The starting design was a helical minibinder of 89 residues, set against a LytTR family transcriptional regulator from Bacillota. All the structures and binding outcomes here were computed, and none was measured.

Target (possibly one domain of the protein): MSCDDIVYFEKKGRQAVIHTISENFKANMTTEEIWKQLDDKVFAHIHVSYIINLGHIRAIDGDEVVMDNEERLLIARSHKQNLKEKHMEFVRRMV

Starting binder: SEALYQLHLRAGRRVFRVLKSRGYKNTDIGAAKYEELMEYVRGTDYSPEMWTELYIDLMDRIIKKYLGDISRERVERLAREVLAEEAPQ

Predicted starting complex, target first:
Amino acid sequence: MSCDDIVYFEKKGRQAVIHTISENFKANMTTEEIWKQLDDKVFAHIHVSYIINLGHIRAIDGDEVVMDNEERLLIARSHKQNLKEKHMEFVRRMV
Amino acid sequence: SEALYQLHLRAGRRVFRVLKSRGYKNTDIGAAKYEELMEYVRGTDYSPEMWTELYIDLMDRIIKKYLGDISRERVERLAREVLAEEAPQ
């Protein structure tokens, strides 16, 4: 499974759920531990519970992000500006 | 937010039409790339300032990659002039 298939990571106590384009997986790692392994040009924290793949964003709609799998995830107020800035930089790199 | 998207989409298309009229090559390729990236950001709730920043940055990068070496200053000036003409009164 490549990082391109990962839509987002969801915090579940000491574990994380890996949400992919097809099915979900559990990891015996915290989202904090996962974050340390991720490329911060490709992934972003949007909430204490969510780390998303910038390449799988369908839309940023007010206080929610709409992901390619049609899920809507809450953006914590403190992450909102940072997410928009990271998303814009991700788009710039697509040129 | 859809209004800002459409405004910047129209503006970018017009930038490439102006460059075509000035004899630049590959303007169709540049415009196609711009439209591709704009579709990716459609529905994103950027501020007006962020839309303008993205539009100018994309124009500069796309023009440099596909059309030729035009200074950032000249690209920005053209992009802003076009955007002002496309904006509603």
């Amino acid at each position: 499974m490549s990082c391109d298939d990962i839509v987002y990571f969801e915090k579940k106590g000491r574990q994380a759920v890996i949400h992919t384009i097809s099915e979900n997986f559990k990891a015996n790692m915290t989202t904090e531990e996962i974050w340390k392994q991720l490329d911060d040009k490709v992934f972003a924290h949007i909430h204490v519970s969510y780390i998303i793949n910038l390449g799988h964003i369908r839309a940023i709609d007010g206080d929610e992000v709409v992901m390619d799998n049609e899920e809507r995830l809450l953006i914590a107020r403190s992450h909102k500006q940072n997410l928009k800035e990271k998303h814009m930089e991700f788009v710039r790199r697509m040129v | 937010s859809e209004a800002l998207y459409q405004l910047h989409l129209r503006a970018g298309r017009r930038v490439f039409r102006v460059l075509k009229s000035r004899g630049y090559k590959n303007t169709d390729i540049g415009a196609a790339k711009y439209e591709e990236l704009m579709e990716y950001v459609r529905g994103t709730d950027y501020s007006p300032e962020m839309w303008t920043e993205l539009y100018i940055d994309l124009m500069d990068r796309i023009i440099k990659k596909y059309l030729g070496d035009i200074s950032r200053e000249r690209v920005e000036r053209l992009a802003r002039e076009v955007l002002a003409e496309e904006a509603p009164q």

The binder's second and third helices lay against the target's C-terminal helix and its last residue, Val95. The loop between them reached a target strand at Ile60.

## Step 1: Ile62Thr

Binder Ile62, in helix 3, rested against target Val95. Here's my read on Ile62Thr: a large predicted loss in affinity. Threonine only grazed Val95, and binder Tyr40 also lost its contacts with target Leu54, His87 and Phe90. The smaller, more polar side chain probably covered the valine poorly.

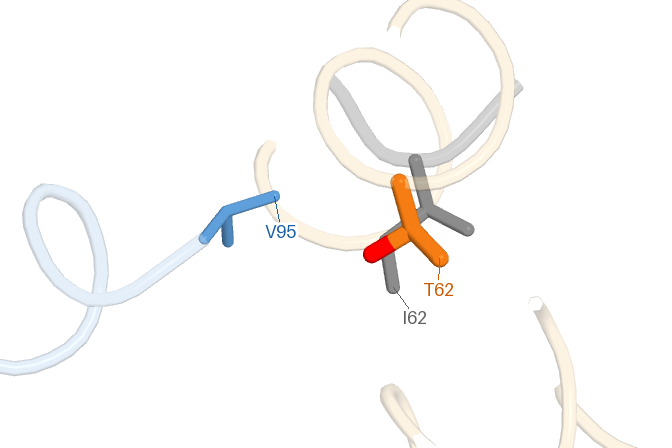
Ile62Thr beside target Val95, with the old side chain in gray, the new one in orange and the target in blue. Dashes in these pictures mark polar contacts in a single prediction; the description keeps to bonds found in a majority of the models.

## Step 2: Tyr40Arg

In helix 2, binder Tyr40 hydrogen-bonded to the target backbone at Leu54 and touched His87, Phe90, Val91 and Met94. If I had to sum up the prediction for Tyr40Arg in a word, it'd be better. Arginine bonded to the backbone of target Gly55 and kept only Met94 of the old partners, while binder Leu58 lost target Val91. A flexible hydrogen-bond donor may suit that backbone, though the contacts don't fully explain the gain. This became the parent sequence.

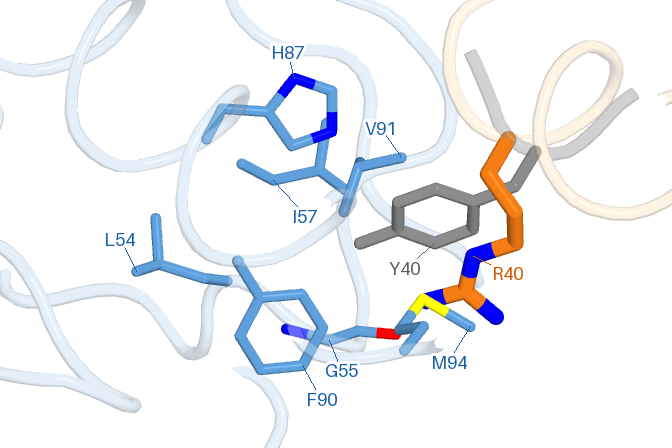
Tyr40Arg with target Leu54, Gly55, His87, Phe90, Val91 and Met94.

## Step 3: Asp45Gln

Binder loop residue Asp45 made backbone-mediated hydrogen bonds with target Ile60, Gly62 and Lys84, plus a salt bridge to Lys84. The binder with Asp45Gln was a weaker predicted hit than the parent sequence. Glutamine kept those hydrogen bonds and added one to target Asp61, which apparently could not make up for the lost salt bridge.

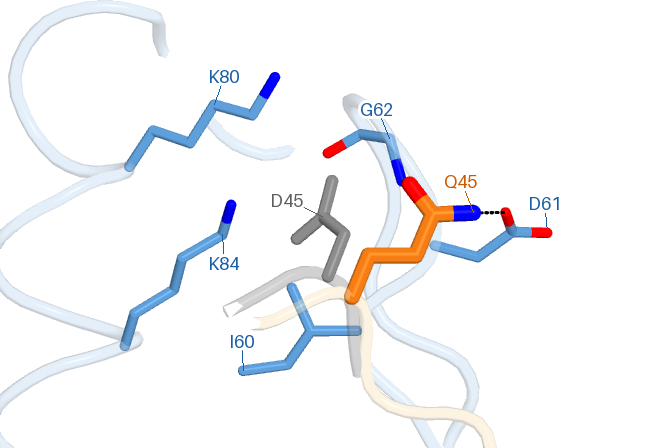
Asp45Gln with target Ile60, Asp61, Gly62 and Lys84.

## Step 4: Asp57Glu

Binder Asp57, in helix 3, lay against target Arg92 and formed a salt bridge with it. Asp57Glu against this target: strongly unfavorable, as modelled. Glutamate still touched Arg92, but the bridge was gone. Since the charge was unchanged, the extra methylene probably put the carboxylate out of position.

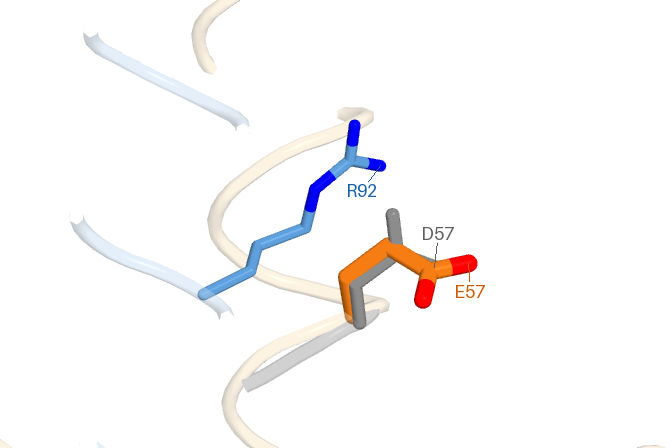
Asp57Glu beside target Arg92.

## Step 5: Lys65Glu

Further along helix 3, binder Lys65 leaned on target Val95 and hydrogen-bonded to its backbone. My read on Lys65Glu: probably a loss in affinity, going by the prediction. Glutamate hardly reached Val95. It cannot donate that hydrogen bond, and the carboxylate ending the modelled target chain may have repelled it.

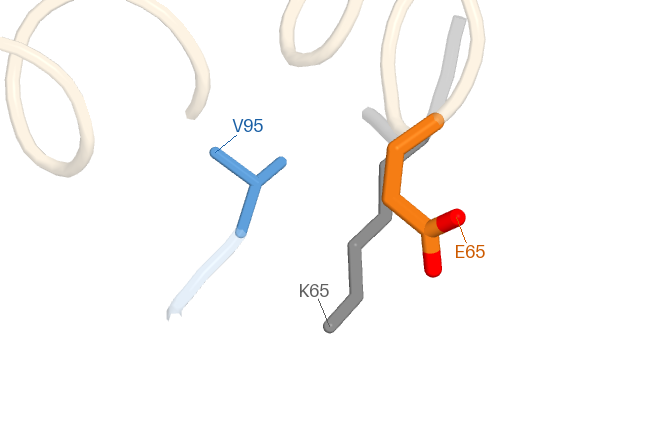
Lys65Glu beside target Val95.

## Step 6: Gly43Tyr

Gly43, in the binder's loop, only brushed target Ala59, Ile60 and Asp61. In a word, the prediction for Gly43Tyr was better. Tyrosine settled against Ala59, and its backbone hydrogen-bonded to that of Ile60. Replacing a flexible glycine may have steadied the loop along the strand while adding nonpolar contact. The mutation joined Tyr40Arg in the parent sequence.

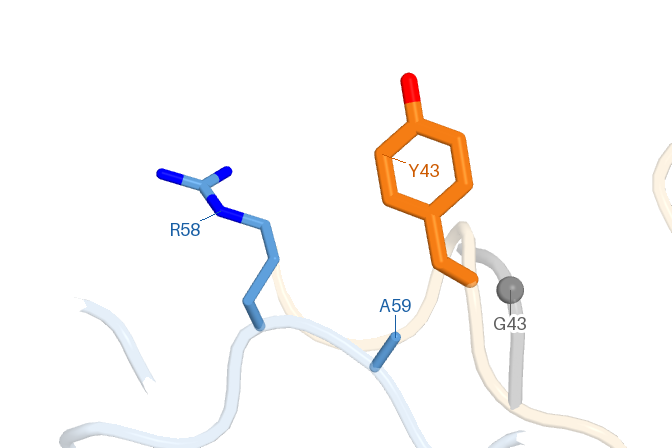
Gly43Tyr with target Arg58 and Ala59.

## Step 7: Glu53Arg

Binder Glu53, in helix 3, touched target Met88 and formed a salt bridge with Arg92. With Glu53Arg, the binder was predicted to be a comparable hit to the parent sequence, which stayed unchanged. Arginine paired with target Glu85 but sat near the positive Arg92, so the new attraction plausibly offset the cost.

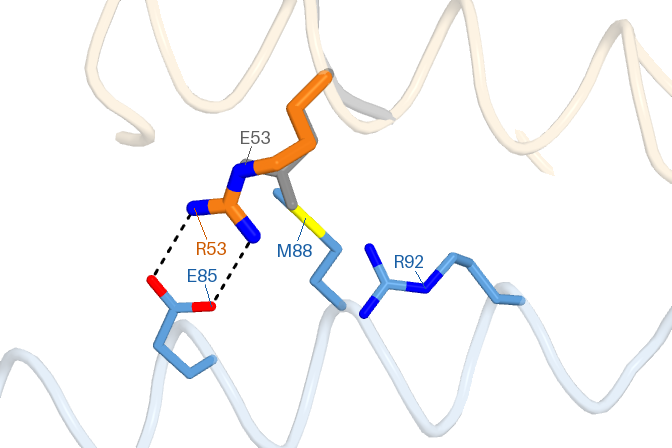
Glu53Arg with target Glu85, Met88 and Arg92.

## Step 8: Arg61Glu

Binder Arg61, also in helix 3, touched target Val95 and Arg92, bonding to the latter's backbone despite their like charges. Arg61Glu against the target: no real predicted effect, so it was not kept. Glutamate held on to Val95 and traded the backbone bond for a salt bridge to Arg92, while binder Glu53 lost its own. The charge pairing seems simply to have moved.

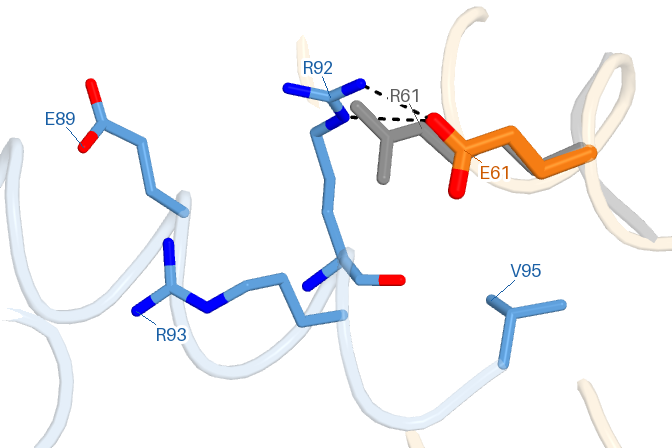
Arg61Glu with target Glu89, Arg92, Arg93 and Val95.

## Step 9: Met50His

Early in helix 3, binder Met50 nestled against target Lys84 and Met88. Here's how I read Met50His: a predicted loss in affinity. Histidine kept Met88 and hydrogen-bonded to target Gln81, but lost Lys84. Flexible, nonpolar methionine probably fitted this surface better than a polar ring.

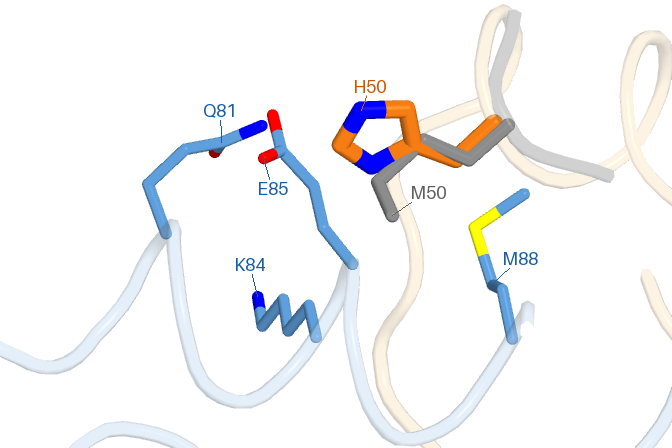
Met50His with target Gln81, Lys84, Glu85 and Met88.

## Step 10: Leu54Ser

The binder's Leu54, in helix 3, contacted target Met88. My one word for the computed result of Leu54Ser would be worse. Serine still touched Met88, and binder Arg61 no longer held its charge near target Arg92, so the contacts don't explain the drop. Less buried hydrophobic surface is a reasonable guess.

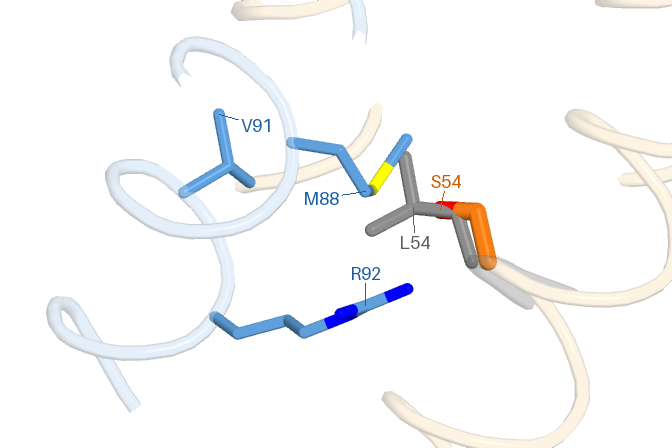
Leu54Ser with target Met88, Val91 and Arg92.

## Step 11: Thr44Phe

Binder loop residue Thr44 sat against target Ile60. The binder carrying Thr44Phe was a far weaker predicted hit than the parent sequence. The ring reached target Ile57, Ala59 and His87 as well as Ile60, but binder Val41 came away from target Val91. I suspect its bulk wedged the neighboring surfaces apart.

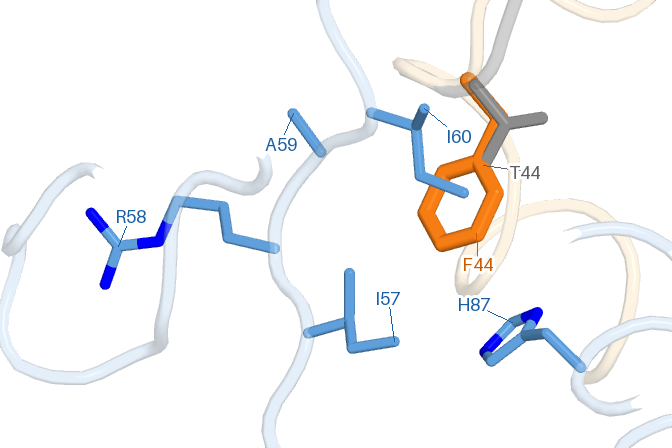
Thr44Phe with target Ile57, Ala59, Ile60 and His87.

## Step 12: Tyr46Val

In the same loop, binder Tyr46 touched target Lys84 and Met88, hydrogen-bonding to His87 and the Met88 backbone. Tyr46Val against the target: unfavorable in the prediction. Valine retained only Met88, and binder Tyr43 and Thr44 lost their hold on the target strand. Binder Leu37 gained target Val91, and binder Arg40 gained bonds to target Ile57 and Asp68. That rearrangement suggests Tyr46 had anchored the loop.

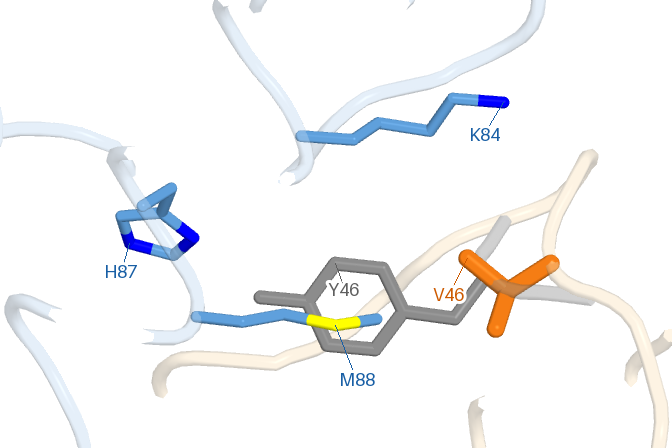
Tyr46Val with target Lys84, His87 and Met88.

## Step 13: Glu36Arg

Binder Glu36, in helix 2, just skimmed target Met94. My read on Glu36Arg: probably no real difference in predicted affinity, and the parent sequence stood. Arginine found no lasting partner, so the position was likely too peripheral for charge to matter.

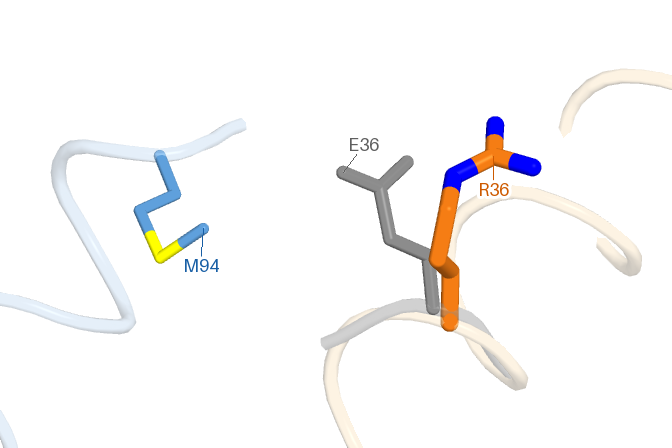
Glu36Arg near target Met94.

## Step 14: Ala32Glu

Binder Ala32, a turn earlier, made no consistent contact with the target. Summed up in a word, Ala32Glu was computed to be neutral, and it was dropped. Glutamate did not engage the target either, which presumably explains the result.

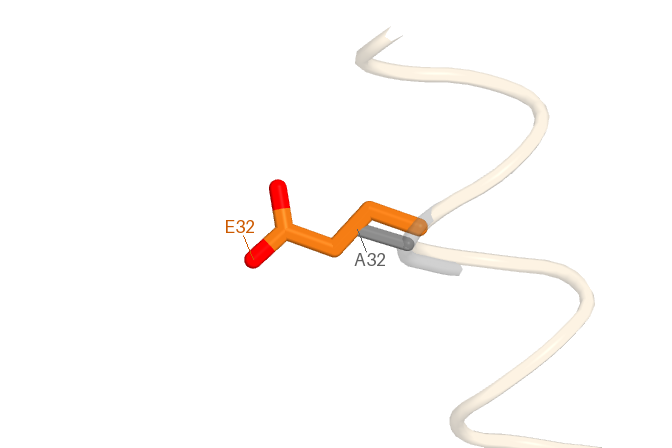
Ala32Glu, with no target residue near enough to draw.

## Step 15: Thr44Val

Back in the loop, binder Thr44 still touched target Ile60. The binder with Thr44Val was modelled as a comparable hit to the parent sequence, which kept threonine. Valine preserved the contact, while binder Asp45 came near the like-charged target Asp61. Taken with Thr44Phe, this suggests size mattered more than the hydroxyl.

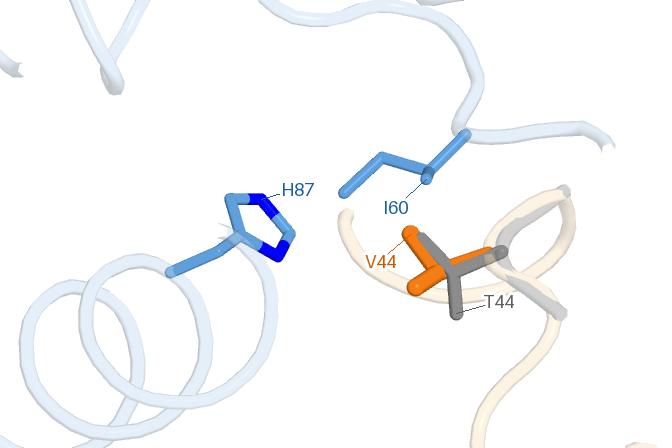
Thr44Val with target Ile60 and His87.

## Step 16: Glu53Phe

Binder Glu53 still had its contact with target Met88 and its salt bridge to Arg92. Glu53Phe against the target: essentially no predicted effect, so glutamate stayed. Phenylalanine lay across both residues, and binder Leu54 gained contact with Arg92, while binder Arg61 lost its bond to that residue's backbone. Added packing may have balanced the lost polar interactions.

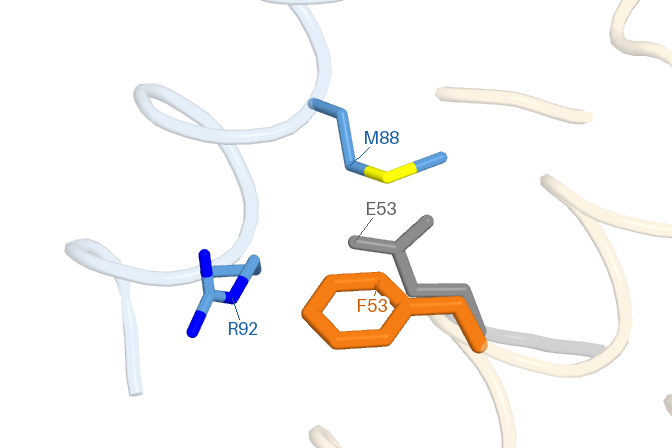
Glu53Phe with target Met88 and Arg92.

## Step 17: Leu54Thr

Binder Leu54 again started out against target Met88. Here's my read on Leu54Thr: a large loss in predicted affinity. Threonine kept Met88, but binder Arg61 lost its hydrogen bond to the target Arg92 backbone. That bond was dispensable in other steps, so it is an unlikely sole cause. Like serine, threonine is smaller and more polar than leucine, and its beta branch may also have strained the helix.

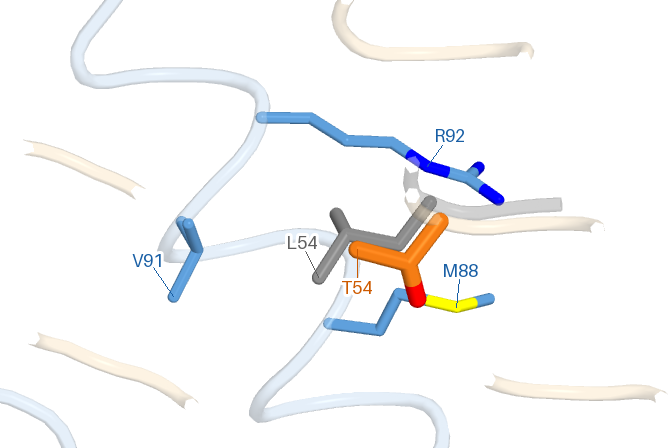
Leu54Thr with target Met88, Val91 and Arg92.

## What the predictions favor

The best design was Tyr40Arg/Gly43Tyr, predicted to be far better than the start, with a confidently modelled interface.

Final binder: SEALYQLHLRAGRRVFRVLKSRGYKNTDIGAAKYEELMERVRYTDYSPEMWTELYIDLMDRIIKKYLGDISRERVERLAREVLAEEAPQ

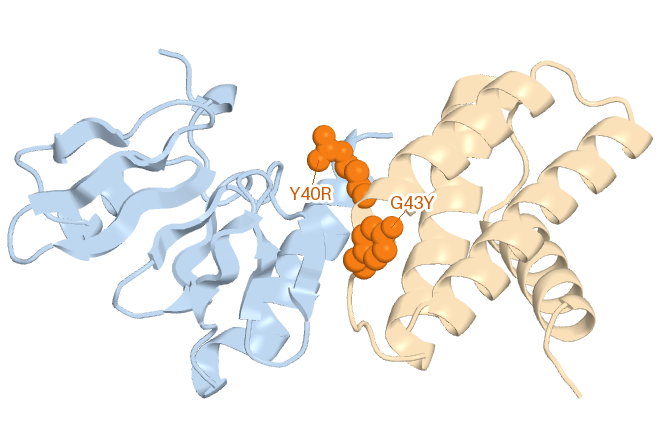
The final complex, with the target in pale blue, the binder in pale orange and the Tyr40Arg/Gly43Tyr side chains as orange spheres.

The predictions favor a binder that holds both the target's Ile60 strand and its C-terminal helix. Around the strand, that means binder Arg40 bonding to the nearby backbone, Tyr43 against target Ala59, a compact threonine or valine at position 44, and Asp45 paired with target Lys84. Along the helix, they favor binder Tyr46 and the nonpolar Met50 and Leu54 around target Met88, the short acid Asp57 at target Arg92, and hydrophobic Ile62 with the hydrogen-bond donor Lys65 at target Val95.

Binder positions 32, 36, 53 and 61 tolerated the mutations tried. The changes most worth avoiding were a bulky ring at 44, a longer acid at 57, and threonine at 54 or 62. Neutralizing Asp45, shrinking Tyr46, reversing the charge of Lys65, or putting histidine at 50 or serine at 54 also cost predicted affinity.